# A helical minibinder against D-ribose pyranase

A surface made largely of loops poses a chemical problem for a binder: it exposes backbone polar groups, and covering them is costly unless new hydrogen bonds replace those made with water. The site considered here, on D-ribose pyranase from Actinomycetes, mixed such groups with charged and nonpolar side chains. All structures and effects on binding described below, however plausible, were computed and not measured.

Target sequence: MKKSGILNARLSGALARLGHTDTVVIADCGLPIPHDVEVIDLALVFGVPRFIEVLDAVRDEIVVESVVAAHEAVSTPAGDWLDQRFDDVEHISHAELKERVRDASVVVRSGETTSYANVILQCGVPF

Starting 64-residue binder: SESERQLAQLFGHLPYMGDQLQEMIEEYGADDPETRDYRAYYLFFAAHLMRRKAEVALEELANQ

A model of the two together, with the target as the first chain:
Amino acid sequence: MKKSGILNARLSGALARLGHTDTVVIADCGLPIPHDVEVIDLALVFGVPRFIEVLDAVRDEIVVESVVAAHEAVSTPAGDWLDQRFDDVEHISHAELKERVRDASVVVRSGETTSYANVILQCGVPF
Amino acid sequence: SESERQLAQLFGHLPYMGDQLQEMIEEYGADDPETRDYRAYYLFFAAHLMRRKAEVALEELANQ
């Protein structure tokens, strides 16, 4: 039995399978996600769970090498949440971010209703 | 207030989803299965927003 951390079995398993350079997307409730990408849908109701709750749980479990978000997020609270957690957030257009979702190993969907609250985390190595 | 802040987030999220629906219609067509699924979701969100707006308005009346 796990002592702490992520309780969701599908999410824990998906994170455990990640290798170097694999990507995880953490998404708001409005991001369109291609049907052929693995999705772990945590959305319970609109607004729950919050993006930052999911983000903090995931980033505590993996080594993050790079962080990518939409430059459109800069004018929303989501930009601040990312800047508070990461030093070097790369920004691309939201359209390009949506294209990169196809290459994600897993998308973790939150109930977040703040627009552009989406982030691509690329896995690094612990050594 | 907290209720007004939550409504502001919902109001901001609706056009964000609407833009994505419009792009799907233009690229894949309105009858594409993924476009139709997203349209249903967009309408579900819009209904939720309308309900929340009405609920907050009733709370304000009850507090006068």

The binder met the target with two helices. On the first, H13 and Y16 reached between the target loops containing D28 to G30 and T113 to Y116, while Q20 and E23 met the target's H94 and K98. On the second, Y38 and Y41 hydrogen-bonded to the target backbone, and F44, F45 and H48 gathered around the target's F46. Each variant was made from the best design so far, called the baseline, and compared with it.

## The F46 patch and the loop contacts

F45I replaced a binder phenylalanine that lay against the target's F46. The variant was a much poorer predicted binder. Isoleucine still touched F46, but the binder's Y41 and F44 no longer did, and new contacts from its L10 to F46 and its E34 to the target's P34 did not compensate. The flat ring had probably supported the whole aromatic cluster in a way that a short, branched side chain could not.

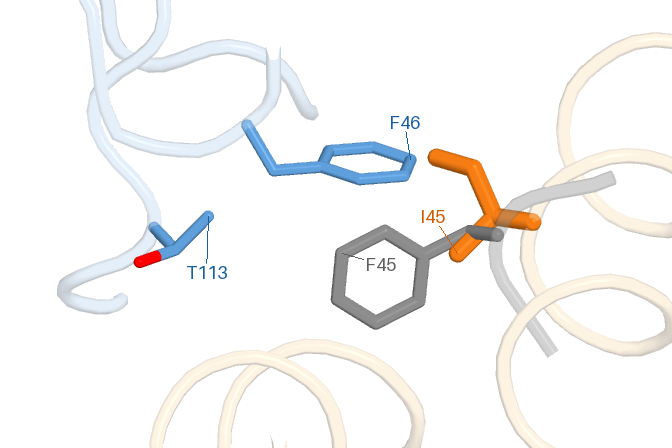
The F45I replacement beside target F46 and T113, with the old side chain in gray, the new one in orange and target residues in blue. Throughout, dashed lines are the polar contacts of just the one model drawn; the text goes by what most predictions agree on, which may be fewer bonds.

L10E put a charge in place of a leucine that rested on the target's T113. Predicted binding was essentially unchanged, and the starting design remained the baseline. Glutamate kept the contact, perhaps through its methylene groups, and the binder's H13 gained a hydrogen bond to the backbone of target S115.

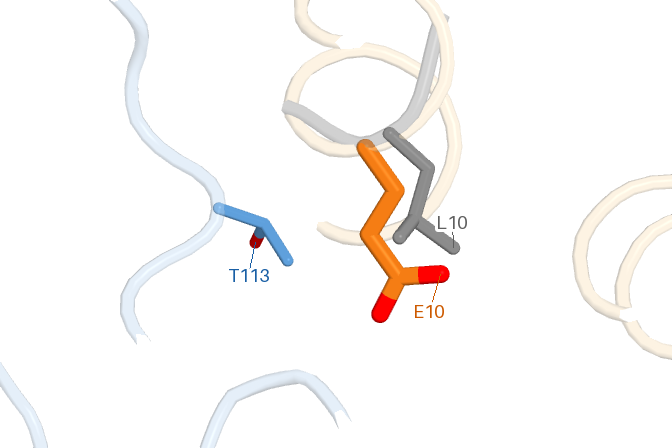
The L10E replacement beside target T113.

Y16M/E34M/Y38L altered both helices. Y16 had hydrogen-bonded to the target's D28 and N118 while lying against D28, G30, H94, S115 and Y116. E34 had touched target H35, and Y38 had covered P32 and bonded to the G30 backbone. Predicted binding was greatly reduced, and the binder could not be placed reliably. Losing both tyrosine hydroxyls was a plausible cause, although this variant could not apportion the blame.

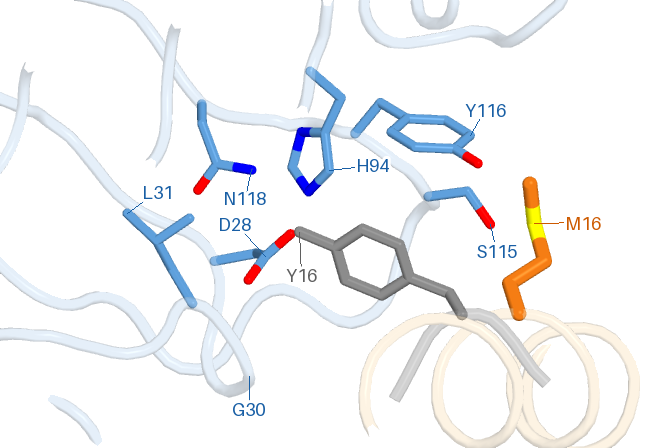
The Y16M replacement among target D28, G30, H94, S115, Y116 and N118.

## The periphery and the H94 and K98 edge

K53A shortened a lysine on the second helix that had no stable contact with the target. The variant was predicted to bind better and became the baseline. Alanine made no contact either, but the binder's H13 now touched target C29, and its Q20 lay against target K98. Any effect was presumably indirect, possibly through alanine's preference for helices.

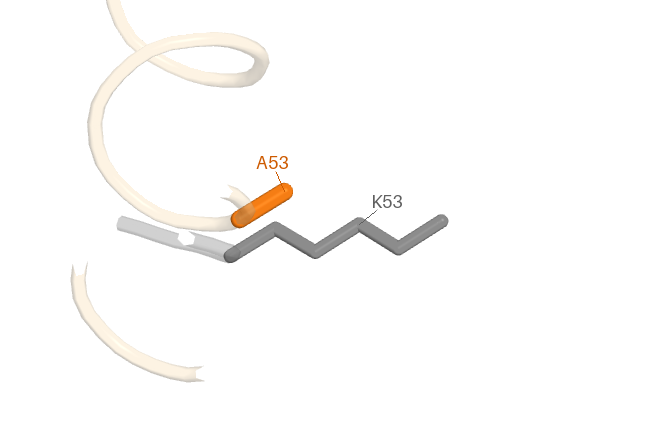
The K53A replacement, with no target residue near enough to be drawn.

Y28F removed the hydroxyl through which the binder's Y28 hydrogen-bonded to the target's R102 in this baseline. It made no appreciable difference to predicted binding and was not kept. Phenylalanine only grazed R102, so the bond appeared dispensable, as exposed hydrogen bonds that compete with water often are.

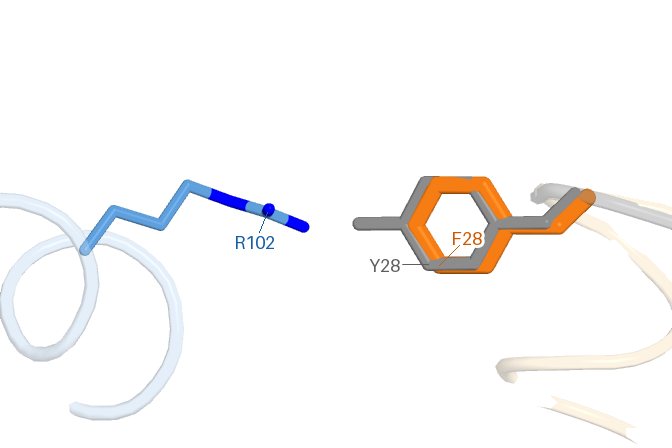
The Y28F replacement beside target R102.

Q20N took one methylene from a glutamine that touched the target's P32 and K98 and hydrogen-bonded to H94 and K98. Predicted binding was improved, and N20 joined A53 in the baseline. Asparagine kept both hydrogen bonds and the P32 contact, and added a bond to the target backbone at G30, although the binder's H13 lost its bond to S115. The shorter side chain apparently held its amide at a better distance for this set of partners.

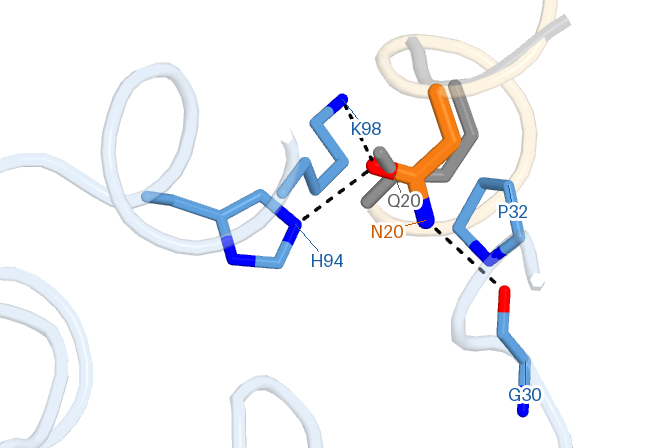
The Q20N replacement among target G30, P32, H94 and K98.

## Side chains along the D28 to H35 loop

Y16R/E23L/D37E replaced the tyrosine bonded to target D28 and N118, the glutamate that formed a salt bridge with K98, and an aspartate that brushed H35. This variant was a far poorer predicted binder, with no dependable bound arrangement. Arginine could in principle have paired with D28, but it lacked tyrosine's shape, and leucine could not pair with K98. Either loss may have mattered, and the replacements were not separated.

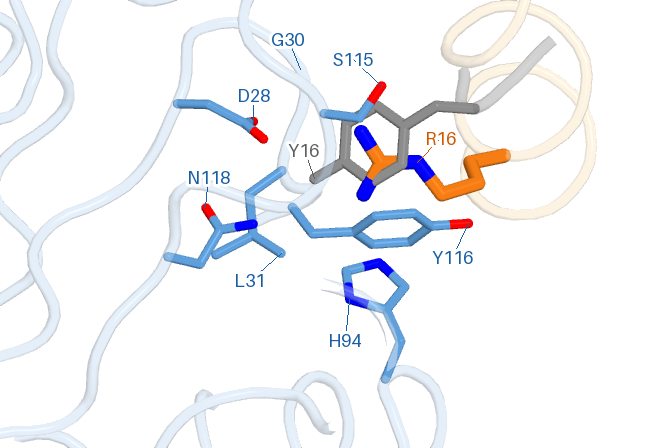
The Y16R replacement among target D28, G30, H94, S115, Y116 and N118.

Y38L, now made alone, removed the ring that covered target P32 and the hydroxyl that bonded to the G30 backbone. The variant was predicted to bind much worse, and its position on the target was uncertain. Leucine's hydrophobicity was evidently no substitute for the ring, the hydroxyl or both. This replacement could by itself have explained the result for Y16M/E34M/Y38L.

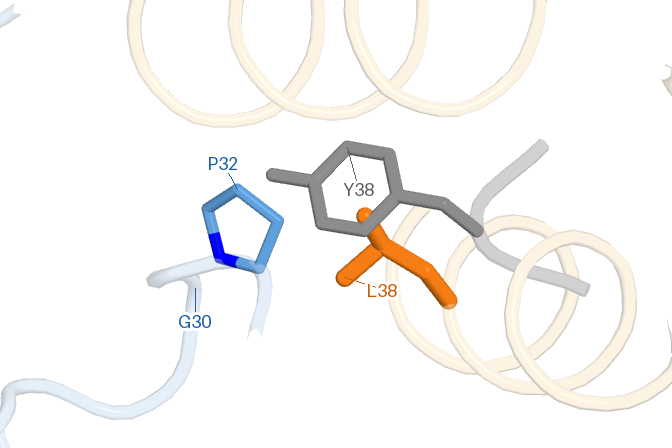
The Y38L replacement beside target G30 and P32.

E34S/D37K/F45Y changed a glutamate that touched target H35 and bonded to its backbone, the aspartate that brushed H35, and the phenylalanine against F46. Predicted binding was reduced. Neither S34 nor K37 held on to the target, Y45 still met F46, and the binder's H13 lost contact with C29. Release of H35 was a reasonable explanation, but a cost from the added hydroxyl at position 45 could not be excluded.

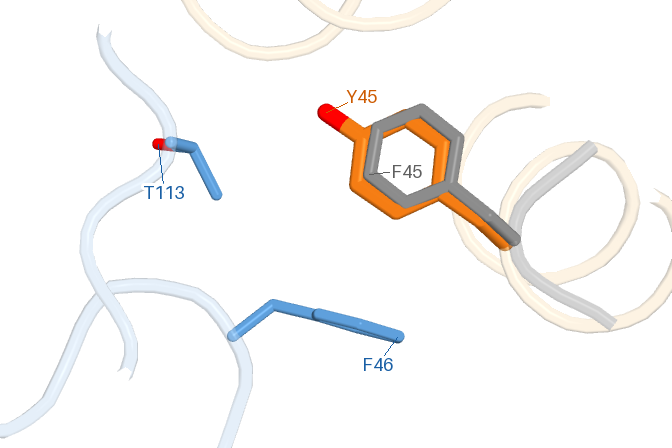
The F45Y replacement beside target F46 and T113.

M17V replaced a methionine that lay over the target's G30. The result was a poorer predicted binder. Valine made no steady contact, and its neighbours shifted: H13 lost its contact with target D28 and its bond to the G30 backbone, and Y41 lost its bond to R109. New hydrogen bonds from binder Q9 to E112 and H13 to S115, and a contact from Y38 to G30, did not make up for this. Because glycine has no side chain to offer, the binder probably needed methionine's reach to fill the space above it.

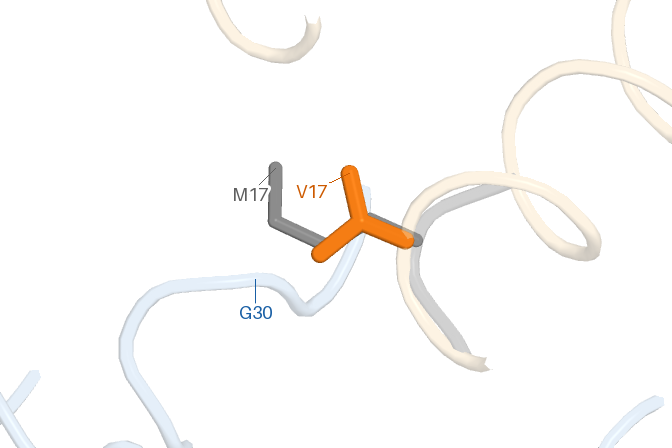
The M17V replacement beside target G30.

Q9E/Y16M/F45Y changed a glutamine hydrogen-bonded to target T113, the tyrosine bonded to D28 and N118, and the phenylalanine against F46. The variant was predicted to bind worse. E9 bonded to T113 and T114 and formed a salt bridge with target R50, but also came close to the like charge of E112. Y45 kept the F46 contact, and H13 gained a bond to the T114 backbone. M16 touched only S115 and Y116, so the lost tyrosine network was a likely cost, though not an isolated one.

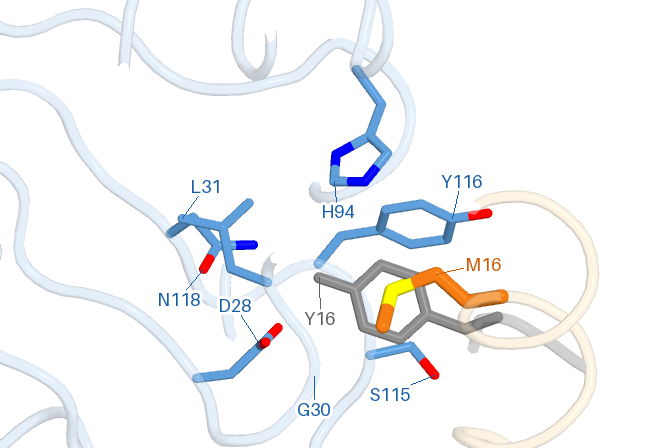
The Y16M replacement among target D28, G30, H94, S115, Y116 and N118.

Y41V replaced a tyrosine that lay against target C29 and F46 and hydrogen-bonded to R109 and the C29 backbone. Predicted binding was sharply reduced. Valine had no lasting contact with the target, presumably because it was too short to span the gap and had no polar tip. The tyrosine had linked the F46 patch to the neighbouring loop.

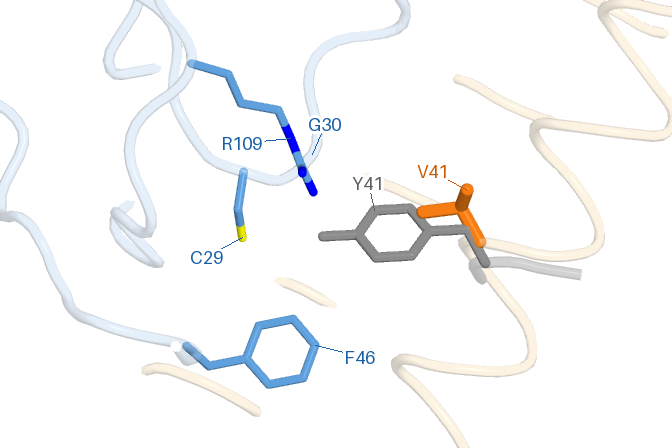
The Y41V replacement among target C29, G30, F46 and R109.

## The helical framework and the polar centre

E4L/P15K/L58A changed three binder residues that had no persistent contact with the target. This variant was a better predicted binder, and all three replacements entered the baseline. The new side chains made no steady contacts either, so the interface offered no direct explanation. Proline cannot donate a backbone hydrogen bond, and removing it may have steadied the helix carrying H13 and Y16, but P15K was never tried alone.

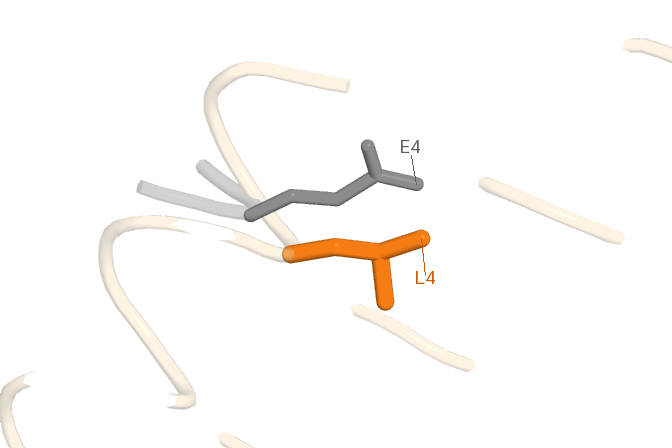
The E4L replacement, with no target residue near enough to be drawn.

N20Q restored glutamine where asparagine had touched target P32 and bonded to H94, K98 and the G30 backbone. Predicted binding was reduced, so N20 stayed. Glutamine retained P32 and H94 but lost the bonds to G30 and K98. Together with Q20N, this reversal suggested that side-chain length mattered here in both backgrounds.

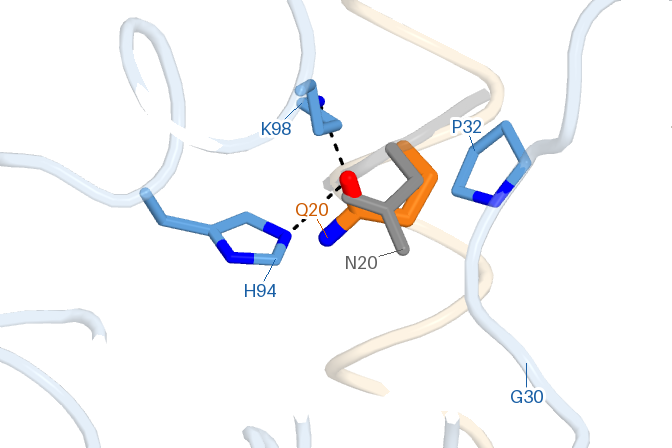
The N20Q replacement among target G30, P32, H94 and K98.

L49V/M50A/A54V altered nonpolar residues of the second helix, none in regular contact with the target. The variant was predicted to bind about as well as the baseline and was set aside. The new residues also stayed clear of the target, consistent with some freedom of size in this stretch.

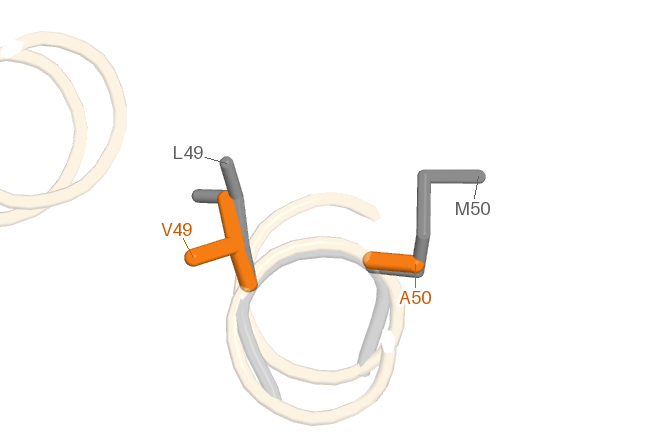
The L49V and M50A replacements, with no target residue near enough to be drawn.

H13K/N20A/E34T replaced three polar contact residues. H13 had lain against target D28, C29 and T113 and bonded to the backbone of G30 and T113. N20 had bonded to G30, H94 and K98, and E34 had touched P34 and H35 and bonded to the latter's backbone. The variant was a much poorer predicted binder, for which no trustworthy complex emerged. Alanine could not replace the amide's bonds, and lysine and threonine probably fitted differently from their predecessors, but the individual costs remained unknown.

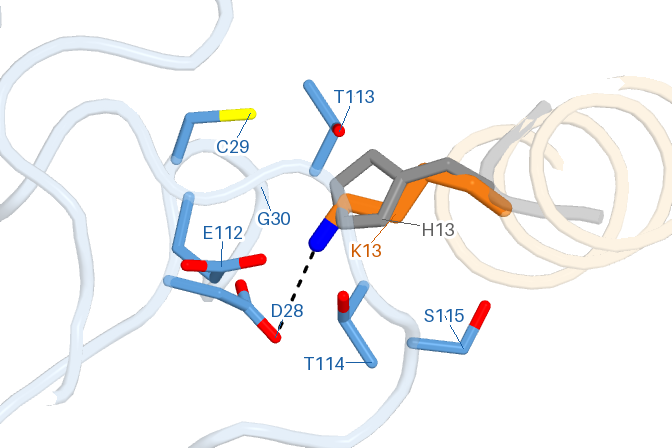
The H13K replacement among target D28, C29, G30 and E112 to S115.

F11Q made a polar residue of a phenylalanine with no stable target contact. Predicted binding was effectively unchanged, and the baseline stood. Glutamine likewise made no contact, while the binder's H13 gained one with target G30 and its F45 with T113. Such small additions did not necessarily signal a better design.

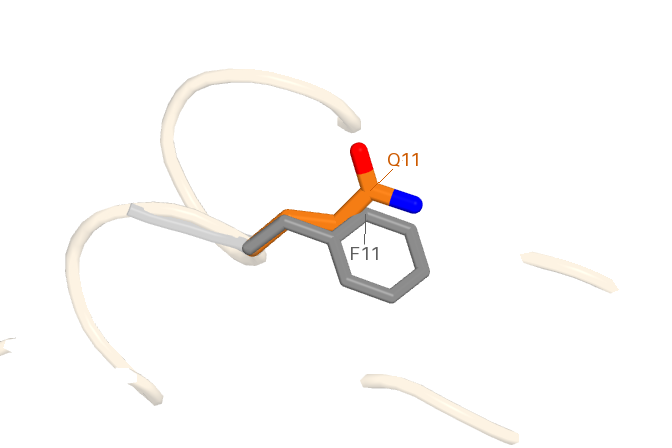
The F11Q replacement, with no target residue near enough to be drawn.

L4R/L49V/A53K changed residues lying off the interface, including a return to lysine at position 53. The variant was neither a better nor a poorer predicted binder and was not adopted. None of the new residues engaged the target, although binder F45 again reached T113. The earlier benefit of A53 may therefore have depended on its background, or its loss was offset here. Leucine at position 4 did not appear essential either.

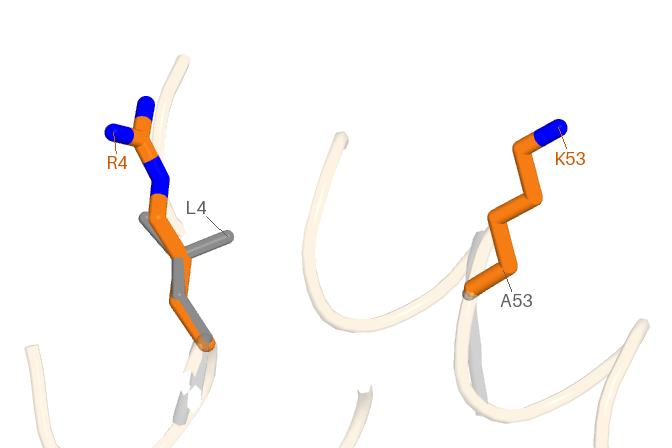
The L4R and A53K replacements, with no target residue near enough to be drawn.

M50A, made alone, trimmed a methionine that had no steady partner on the target. Predicted binding stayed about level, and M50 was retained. Alanine made no contact, and a hydrogen bond from binder Y28 to target R102 reappeared without evident benefit, in agreement with Y28F.

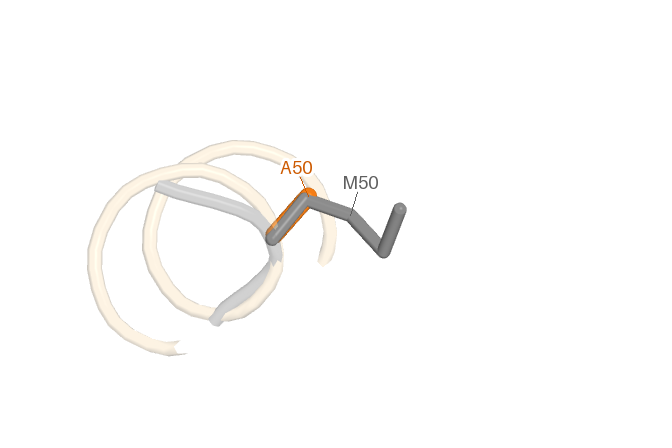
The M50A replacement, with no target residue near enough to be drawn.

## The resulting complex

The best design carried E4L/P15K/Q20N/K53A/L58A. It was predicted to bind far better than the starting design, and its interface was modelled with confidence. Of the replaced residues, only N20 touched the target steadily.

Its sequence: SESLRQLAQLFGHLKYMGDNLQEMIEEYGADDPETRDYRAYYLFFAAHLMRRAAEVAAEELANQ

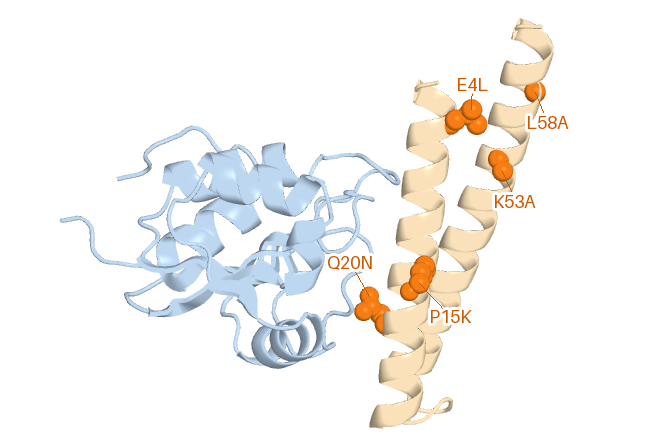
The final complex, with the target in pale blue, the binder in pale orange and side chains that differ from the start as orange spheres.

## What the site asked of a binder

The predictions favored long side chains that both covered the target's D28 to P32 segment and satisfied its polar groups. The clearest cases were the binder's Y38, over P32 and bonded to the G30 backbone, and Y41, linking C29, R109 and F46. They also favored an aromatic ring at position 45 against target F46, alongside F44 and H48, methionine's reach at position 17, and the short amide of asparagine at position 20.

The evidence for keeping binder H13 between the loops, Y16 at target D28 and N118, E23 opposite K98, and E34 at H35 was less direct, because these were changed only in groups. Every such group reduced predicted binding.

Binder positions 10, 11, 28 and 50 tolerated the single replacements tried, and changes away from the interface sometimes improved predicted binding, possibly by steadying the helices. What the predictions most consistently disfavored was putting a smaller aliphatic side chain in place of an aromatic ring at 38, 41 or 45, or of methionine at 17.